This site asks a binder to cover a hydrophobic, largely helical surface while accommodating the charges around it. On the target, a DUF86 domain-containing protein from Actinomycetota, leucines, isoleucines and prolines lie close to aspartates, glutamates and arginines, which are costly to bury without a polar partner.

Target sequence: MTRSERERLRDIRDATVAIREHLAEARRESAGHDSALLHDALLFQFVVIGEAAKKLAADTRDSAPEIPWTDIAGLRDLIAHEYFRIDIERVLEIVDRDLPPLERAIDRLLGR

The binder is a 122-residue nanobody, starting from this sequence: DVQLVESGGGLVQAGGSLRLSCAASGFTLSLLYMYWGRQAPGKGREWVSGINLFGIDPAYASSVKGRFTISRDNAKNTLYLQMNNLKPEDTALYYCARKSGGSGSGSGSWYWGQGTQVTVSS

In silico complex, binder last:
């Protein structure tokens, strides 16, 4: 695996860490803040994940065929088209279900 | 691979209602666009309704608009079709579907379940 491929995988992993940090921060600030800020922060990280996935080489993607790389890469376009209409509850459902298996696959590819 | 399993079909009288479910396996992120289709006896597959990952602007065939409602529950990875005011012409095998991997018109592969039968008696 090349250095640039490792960097793209790290970008994905860092985005998942950022998502968890944004959620933890939102819970600490539960006094009515600001689902708009959380919405923008989480969608930004999904865009980062989609862009990095789009740039991965086929050999890297084939090493984790359980990950839906093509659909993840398409996520950026869906978010761009629907950005101001996306409900935060829909985003949280995806995070809860998909983030753990995505993180496990990225960690495996990174040798962790 | 995403597996799609439909349920909720049955025999119902005209004017009645049914709710179909489609349980999907795997990542919710692989389900950017989900669809219901149907196939009546002796006819080809017909598109019925579609919904994106975020549930924004669901679309319907003109023959079902106002009677059918598509929805999804991403926490359960499940797609629904609420069918109200059913008519005999709604009799068909109903299936959920997704499109994977393609770009541009006509590209990519369609995946669909085996379907659930809906029969509407007059």
């Amino acid at each position: 695996m090349t250095r640039s491929e490792r960097e793209r995988l790290r970008d994905i992993r860092d985005a998942t860490v950022a998502i968890r940090e944004h959620l933890a921060e939102a819970r600490r600030e539960s006094a009515g803040h600001d689902s708009a800020l959380l919405h923008d922060a989480l969608l930004f990280q999904f865009v980062v994940i989609g862009e990095a996935a789009k740039k991965l080489a086929a050999d890297t993607r084939d090493s984790a065929p359980e990950i839906p790389w093509t659909d993840i890469a398409g996520l950026r376009d869906l978010i761009a088209h629907e950005y101001f209409r996306i409900d935060i509850e829909r985003v949280l459902e995806i995070v809860d279900r998909d983030l753990p298996p995505l993180e496990r696959a990225i960690d495996r590819l990174l040798g962790r | 691979d995403v597996q799609l399993v439909e349920s909720g079909g049955g025999l119902v009288q005209a004017g009645g209602s049914l709710r179909l479910s489609c349980a999907a396996s795997g990542f919710t992120l692989s389900l950017l666009y989900m669809y219901w289709g149907r196939q009546a006896p002796g006819k080809g597959r017909e598109w019925v309704s579609g919904i994106n990952l975020f549930g924004i602007d669901p679309a319907y065939a003109s023959s079902v608009k106002g009677r059918f409602t598509i929805s999804r529950d991403n926490a359960k990875n499940t797609l629904y079709l609420q069918m109200n005011n059913l008519k005999p012409e709604d009799t068909a095998l109903y299936y959920c579907a997704r499109k994977s991997g393609g770009s541009g018109s006509g590209s990519g592969s369609w995946y669909w379940g085996q379907g659930t039968q809906v029969t509407v008696s007059s």

Every structure and outcome here comes from computational prediction, and none has been confirmed by experiment. Numbering runs sequentially along each chain, with no antibody scheme, and residues belong to the binder unless marked as the target's. Each mutant is made from and compared with the template, the best design so far, which at first is the starting design.

## Mutant 1: G101S

Gly101, in CDR3, grazes target Thr70 and Asp71. With G101S in place, predicted binding falls. The mutant has no reliable pose, so its contacts cannot be read. A side chain here may crowd the target or restrict a backbone shape that glycine allows.

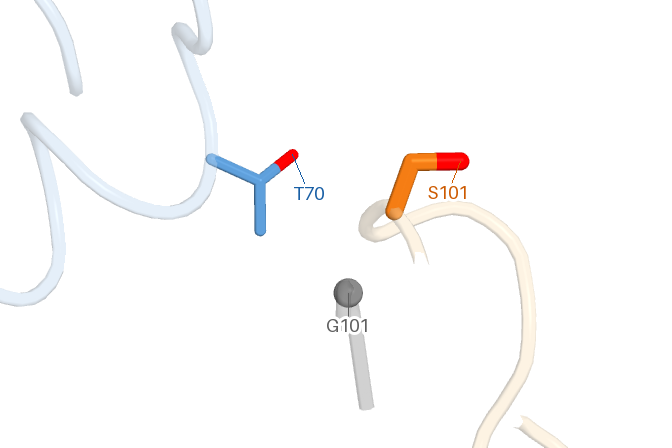
G101S laid onto the template's pose beside target Thr70, with the old residue gray, the new one orange and the target's residues blue. Throughout, dashed lines are the polar contacts of just the one model drawn; the text follows the consensus of the predictions, so the two can differ.

## Mutant 2: S30I, G101S, G102S

Ser30 in CDR1 rests on target Pro68. In CDR3, Gly101 skims target Thr70 and Asp71, and Gly102 has no lasting contact. With these substitutions, the binder likely ranks below the template. No dependable pose emerges. G101S already loses alone, so the effects of the other two remain unknown.

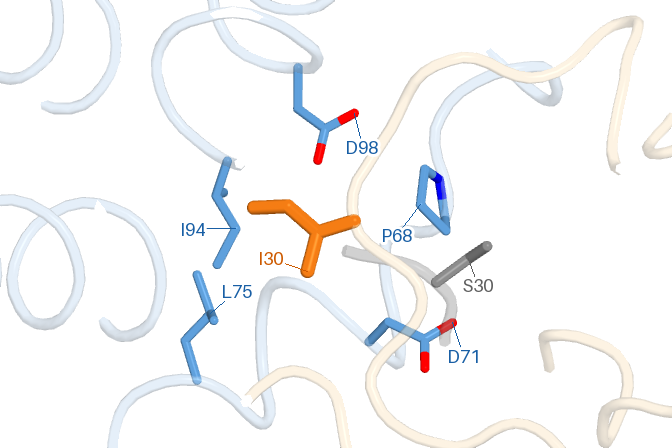
S30I with target Pro68, Asp71, Leu75, Ile94 and Asp98.

## Mutant 3: L29F

Leu29 in CDR1 nestles against target Ile72, Leu75, Ile94 and Asp98, and its backbone hydrogen-bonds to that aspartate. Against the template, the L29F mutant loses on predicted affinity. Its placement is uncertain. Phenylalanine is still hydrophobic, so the trouble may be fitting a larger, flat ring into the space that leucine fills.

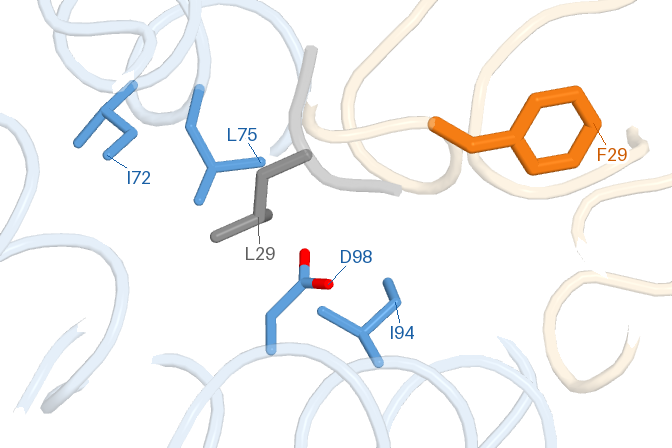
L29F laid onto the template's pose, with target Ile72, Leu75, Ile94 and Asp98.

## Mutant 4: S100G

Ser100 in CDR3 makes glancing contact with target Asp71. Computed affinity after S100G stands below that of the template. There is no trustworthy pose to inspect, but another glycine in an already glycine-rich loop could raise the cost of ordering it on binding.

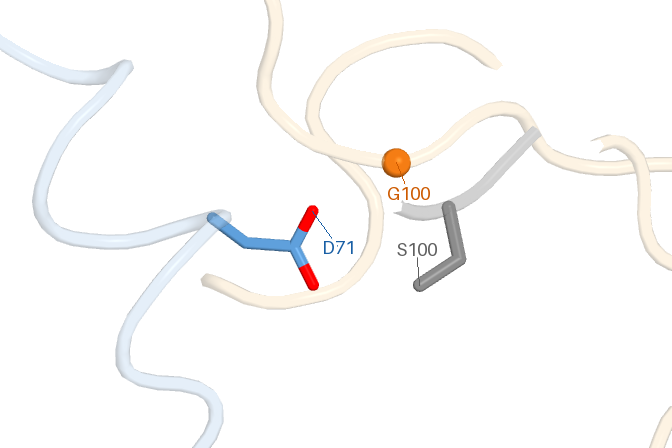
S100G beside target Asp71.

## Mutant 5: G26S, L53F, F54M

The backbone of Gly26 in CDR1 hydrogen-bonds to target Arg97. In CDR2, Leu53 leans on target Ile94, and Phe54 lies among target Leu75, Leu78, Ile79, Ile86 and Ile94. Modelled against the target, this mutant shows a loss in affinity. It cannot be placed with confidence. Reshaping two adjacent hydrophobic residues may spoil their fit, though no single substitution can be blamed.

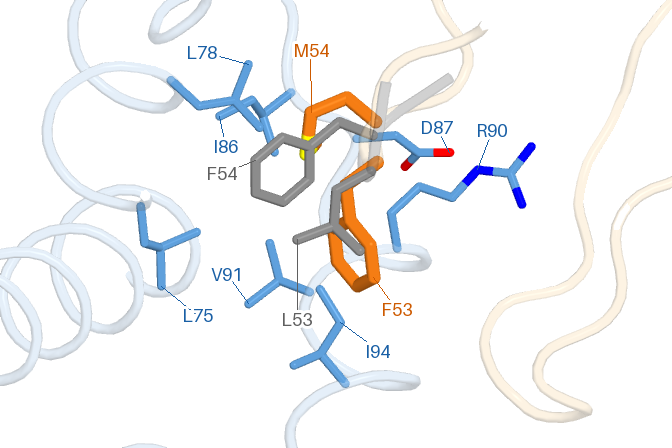
F54M and L53F laid onto the template's pose, with target Leu75, Leu78, Ile86, Asp87, Arg90, Val91 and Ile94.

## Mutant 6: W110D

Trp110, near the end of CDR3, has no persistent contact with the target. With W110D in place, predicted binding rises sharply. Asp110 has no such contact either, so the interface does not explain the gain. Trading a bulky aromatic for a small acid might change how CDR3 sits against the nanobody's own framework. W110D is carried forward in the new template.

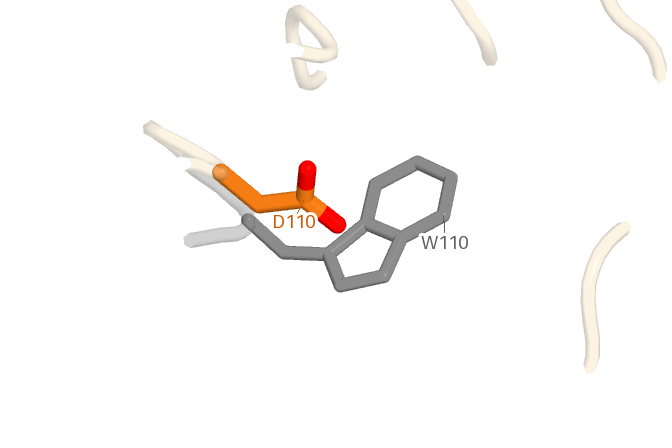
W110D, with no target residue close enough to be drawn.

## Mutant 7: L53I, R98K

Leu53 touches target Ile94, and Arg98, at the base of CDR3, forms a salt bridge with target Asp71. With L53I and R98K, the binder likely ranks above the template. Ile53 and Lys98 keep the same partners, while a hydrogen bond from the Phe54 backbone to target Arg90 disappears. Both substitutions conserve the local chemistry, and the contacts show neither why the pair helps nor which matters. Both join W110D in the template.

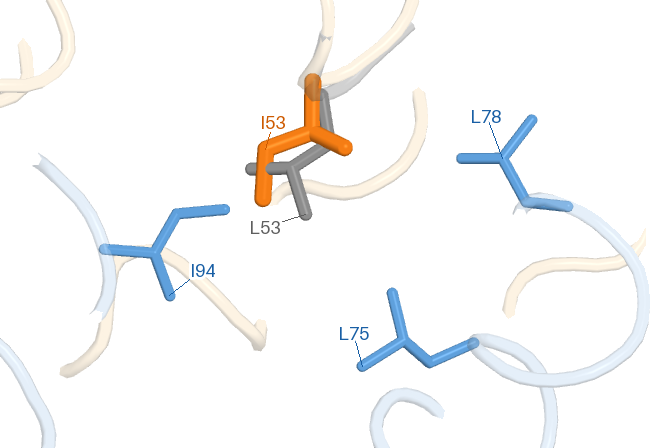
L53I with target Leu75, Leu78 and Ile94.

## Mutant 8: L29F, S30I

Leu29 sits against target Ile72, Leu75, Ile94 and Asp98, with a backbone hydrogen bond to the last, and Ser30 meets target Pro68. Against the template, this mutant loses heavily on predicted affinity. No reliable pose is found. Added bulk at neighboring positions may keep CDR1 from seating, in line with the loss from L29F alone.

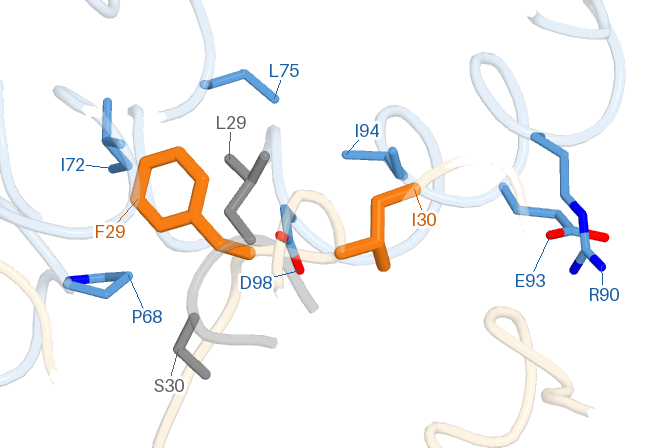
L29F and S30I laid onto the template's pose, with target Pro68, Ile72, Leu75, Arg90, Glu93, Ile94 and Asp98.

## Mutant 9: F54R

In this template, Phe54 contacts target Leu75, Leu78, Ile79 and Ile86. Modelled affinity after F54R stands below that of the template.

Arg54 lies against target Arg85 and forms a salt bridge with target Asp87. The pose shifts: Thr28 gains contact with target Glu93 and Ile94 but loses its hydrogen bond to target Arg97, and Phe27 leaves target Leu102. The new ion pair probably cannot repay the loss of a ring buried among aliphatic side chains.

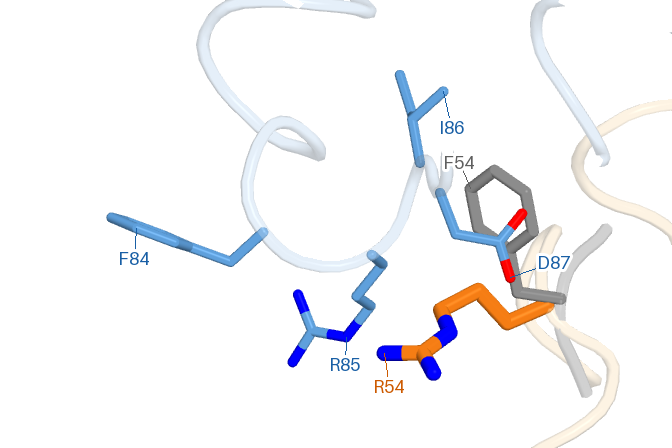
F54R with target Phe84, Arg85, Ile86 and Asp87, the template laid onto the mutant's pose.

## Mutant 10: L29F, G101S

Leu29 still contacts target Ile72, Leu75, Ile94 and Asp98, and in this template the Gly101 backbone hydrogen-bonds to target Asp71. With L29F and G101S in place, predicted binding falls steeply.

In a shifted pose, Phe29 has no stable partner, and Ser101 hydrogen-bonds to the backbone of target Pro65. Ser30 and Leu31 reach target Asp98, while Phe27 comes off target Pro68, Asp98 and Pro101. Lost hydrophobic packing in CDR1 is a plausible cause, although each substitution also loses alone on the starting design.

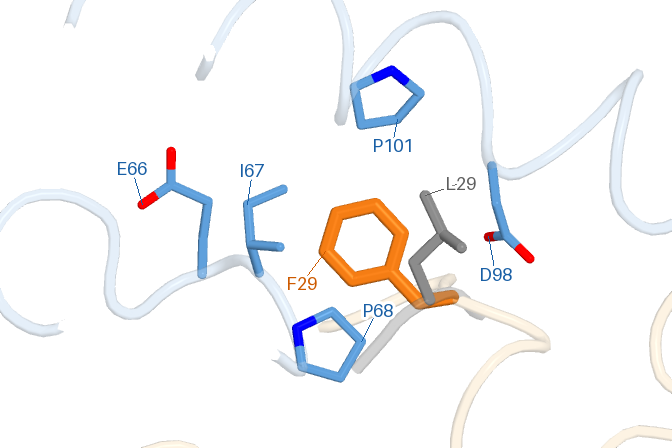
L29F with target Glu66, Ile67, Pro68, Asp98 and Pro101, the template laid onto the mutant's pose.

## Mutant 11: L31P, K98R, G104S

Leu31 in CDR1 and Gly104 in CDR3 have no consistent target contact, while Lys98 pairs with target Asp71. With these substitutions, the binder likely ranks below the template.

Arg98 keeps the salt bridge, Pro31 brushes target Asp71, and Ser104 just reaches target Arg61. The pose moves, with Thr28 hydrogen-bonding to the backbone of target Glu66 and Leu29 taking over target Pro68 and Pro101 from Phe27. These exchanges do not single out a cause for the loss.

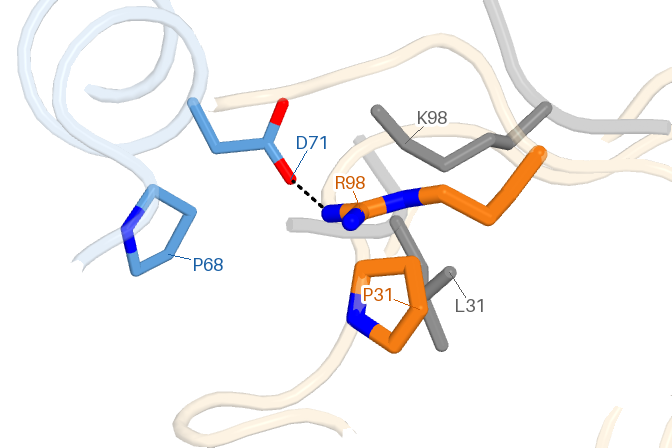
K98R and L31P with target Pro68 and Asp71.

## Mutant 12: L31P, I53L, P58G

Ile53 rests on target Ile94. Neither Leu31 nor Pro58, in CDR2, engages the target steadily. Against the template, this mutant wins on predicted affinity.

Leu53 stays on target Ile94, Pro31 grazes target Asp71, and Gly58 finds no regular partner. As the pose shifts, Thr28 meets target Glu66 and hydrogen-bonds to its backbone, Leu29 gains target Ile67, and Phe27 releases target Pro68, Asp98 and Pro101. Mutant 11 shares L31P and rearranges similarly, so proline may reshape CDR1. That mutant loses, however, so the gain cannot be assigned to proline alone. All three substitutions enter the template, alongside Lys98 and Asp110.

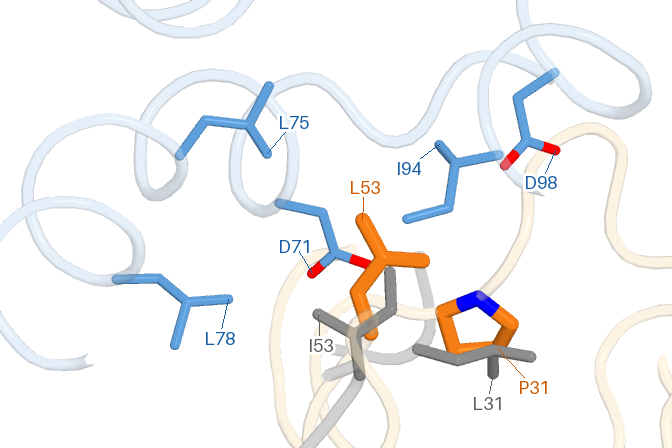
I53L and L31P with target Asp71, Leu75, Leu78, Ile94 and Asp98.

## Mutant 13: L29F

Leu29 now lies among target Ile67, Pro68, Ile72, Asp98 and Pro101. Computed affinity after L29F stands below that of the template.

Phe29 contacts target Pro68, Ile72, Leu75, Asp98 and Leu102. Leu32 gains target Leu75, and the Gly104 backbone bonds to target Asp62. However, the Leu32 backbone loses its hydrogen bond to target Asp71, Phe54 leaves target Phe46, and the salt bridge from Asp57 to target Arg85 breaks. The ring seems to fit only at the expense of contacts elsewhere.

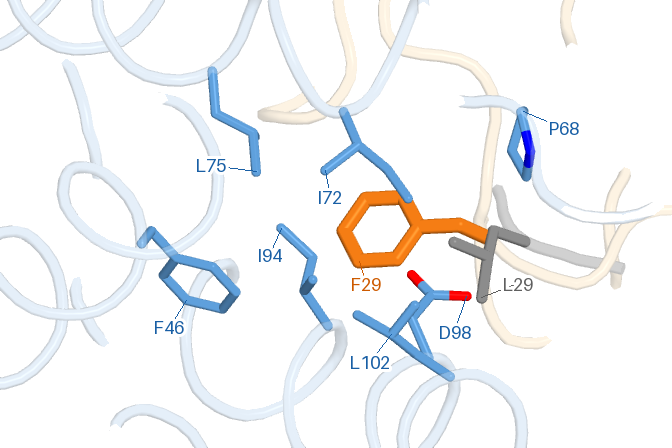
L29F with target Phe46, Pro68, Ile72, Leu75, Ile94, Asp98 and Leu102.

## Mutant 14: D57S

Asp57 in CDR2 forms a salt bridge with target Arg85. Modelled against the target, D57S gives a large loss in affinity. The binder adopts a different pose, in which Ser57 touches target Arg97 and hydrogen-bonds to target Asp98 through both backbone and side chain. The charge pair probably helps orient CDR2, a role that a neutral hydroxyl seems unable to fill.

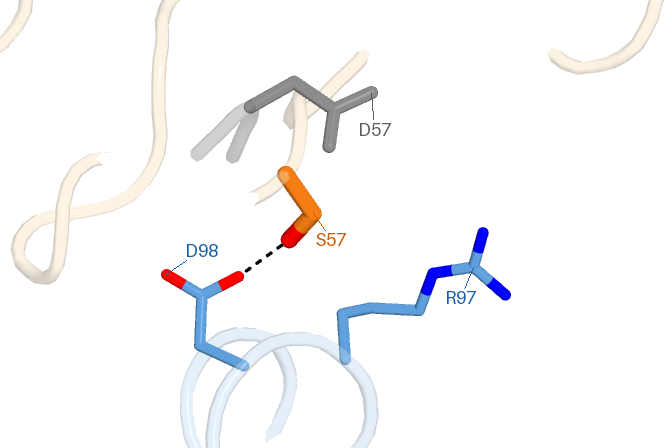
D57S with target Arg97 and Asp98, the template laid onto the mutant's pose.

## Mutant 15: P31D, N52Y, S103L

Pro31 lightly touches target Asp71, Asn52 in CDR2 lies against target Leu78, and Ser103 in CDR3 skims target Ile67 and Trp69. With these substitutions in place, predicted binding drops sharply. No credible pose results. An acid beside target Asp71 could be repelled, and the two larger side chains could crowd the interface, but these effects cannot be separated.

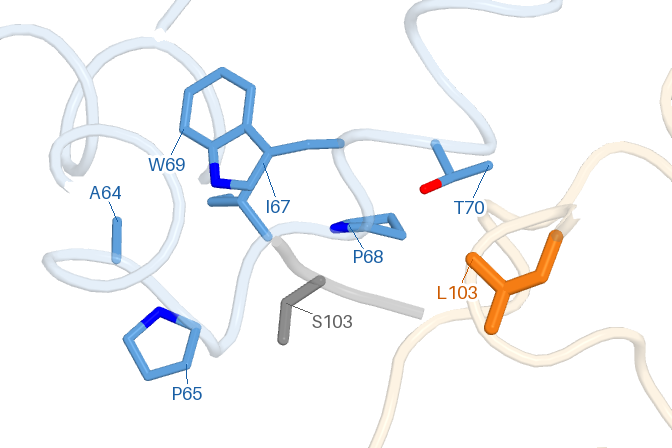
S103L laid onto the template's pose, with target Ala64, Pro65, Ile67, Pro68, Trp69 and Thr70.

## Mutant 16: L32I

Leu32 in CDR1 fits against target Asp71, Gly74 and Leu78, and its backbone hydrogen-bonds to the aspartate. With L32I, the binder likely ranks far below the template. Its pose is unresolved. Isoleucine matches leucine in size but branches nearer the backbone, which may prevent a close approach to the helix at target Gly74.

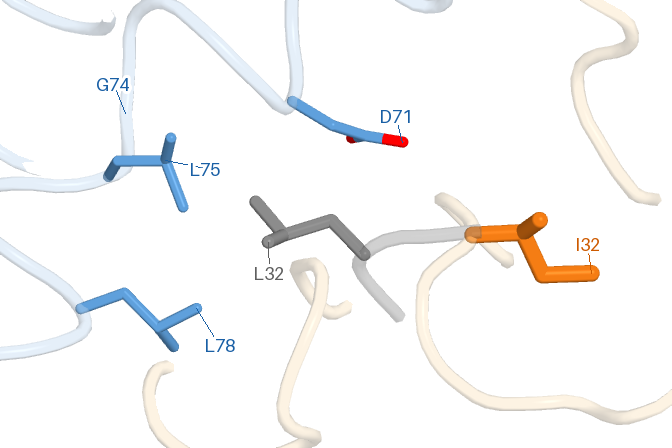
L32I with target Asp71, Gly74, Leu75 and Leu78.

## Mutant 17: S30K, G102H, S103E

Ser30 hydrogen-bonds to target Asp98 through its backbone and hydroxyl. Gly102 brushes target Pro68, Trp69 and Thr70, and Ser103 grazes target Ile67 and Trp69. Against the template, this mutant loses by a wide margin on predicted affinity. It has no dependable pose. Lysine complements aspartate in charge but may be too long to replace serine, and the added bulk in CDR3 could equally be responsible.

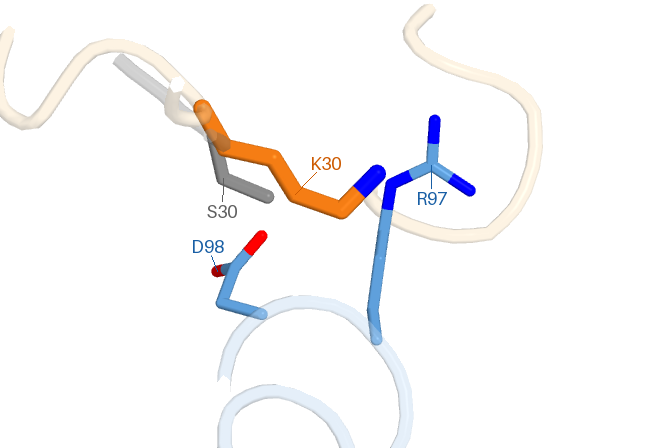
S30K laid onto the template's pose, with target Arg97 and Asp98.

## Mutant 18: I56P, S100G, G101S

Ile56 in CDR2 lies against target Glu82, Arg85 and Ile86. Ser100 just meets target Asp71, and Gly101 skims the target from Pro68 to Asp71. Expected affinity after these substitutions stands far below that of the template. The new contacts cannot be read reliably. Both CDR3 substitutions lose individually on the starting design, and proline may also distort CDR2.

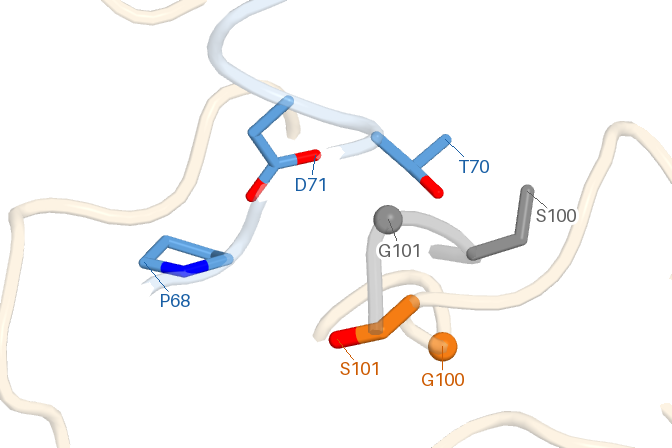
G101S and S100G with target Pro68, Thr70 and Asp71.

## Mutant 19: L29M, G104H

Leu29 contacts target Ile67, Pro68, Ile72, Asp98 and Pro101, while Gly104 only grazes target Arg61. Modelled against the target, this mutant shows a large loss in affinity. No convincing pose appears. Flexible, unbranched methionine may fill the space less well than leucine, though the histidine could also account for the result.

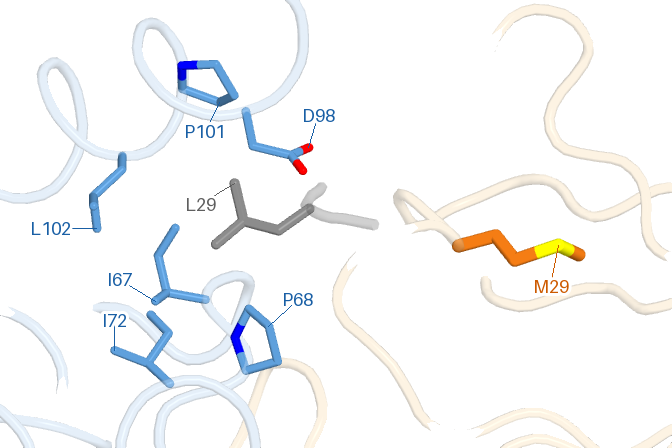
L29M laid onto the template's pose, with target Ile67, Pro68, Ile72, Asp98, Pro101 and Leu102.

## The final design and what the target wants

Mutant 12 is the best design overall. It differs from the start by L31P, P58G, R98K and W110D, with position 53 back at leucine. Its predicted binding is far better than that of the start, and its interface is modelled with confidence.

Final sequence: DVQLVESGGGLVQAGGSLRLSCAASGFTLSPLYMYWGRQAPGKGREWVSGINLFGIDGAYASSVKGRFTISRDNAKNTLYLQMNNLKPEDTALYYCAKKSGGSGSGSGSDYWGQGTQVTVSS

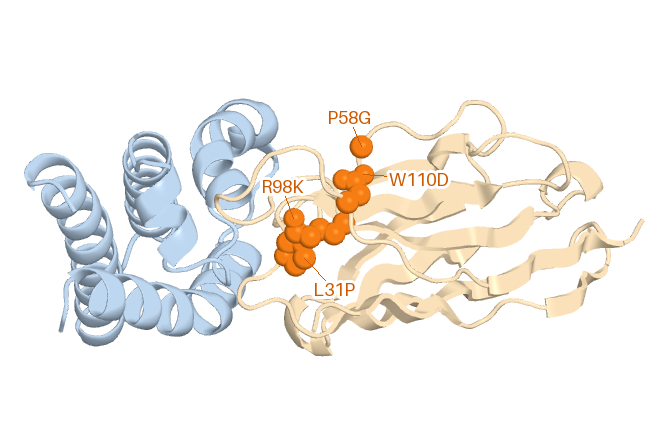
The whole final complex, with the target pale blue, the binder pale orange and the side chains that differ from the start as orange spheres.

The predictions favor a closely fitted hydrophobic center built from CDR1 and CDR2. Leu29 sits by target Ile67, Pro68, Ile72 and Pro101, and Leu32 by target Gly74 and Leu78. The Phe54 ring lies among target Leu43, Phe46, Leu78, Ile79, Ile86 and Ile94. Tyr33, Asn52 and Ile56 extend this surface, and either leucine or isoleucine at position 53 reaches target Ile94.

Around that center, they favor matched polar partners: an acid at position 57 for target Arg85, a base at position 98 for target Asp71, and small hydroxyl residues at positions 28 and 30 for the backbone of target Glu66 and for target Asp98. Framework Asn74 and Asn77 hydrogen-bond to target Arg97. Of these polar positions, only 57 is tested by a lone substitution. In CDR3, the predictions favor keeping Ser100 and Gly101, and strongly prefer aspartate to tryptophan at position 110, despite its lack of a steady target contact.

They argue against phenylalanine at position 29, isoleucine at 32, arginine at 54 and losing the charge at 57. Bulky residues at positions 30 and 102 to 104 also look unfavorable, though they appear only in combinations. At this site, predicted binding depends on the shape of a hydrophobic side chain as well as on its chemistry.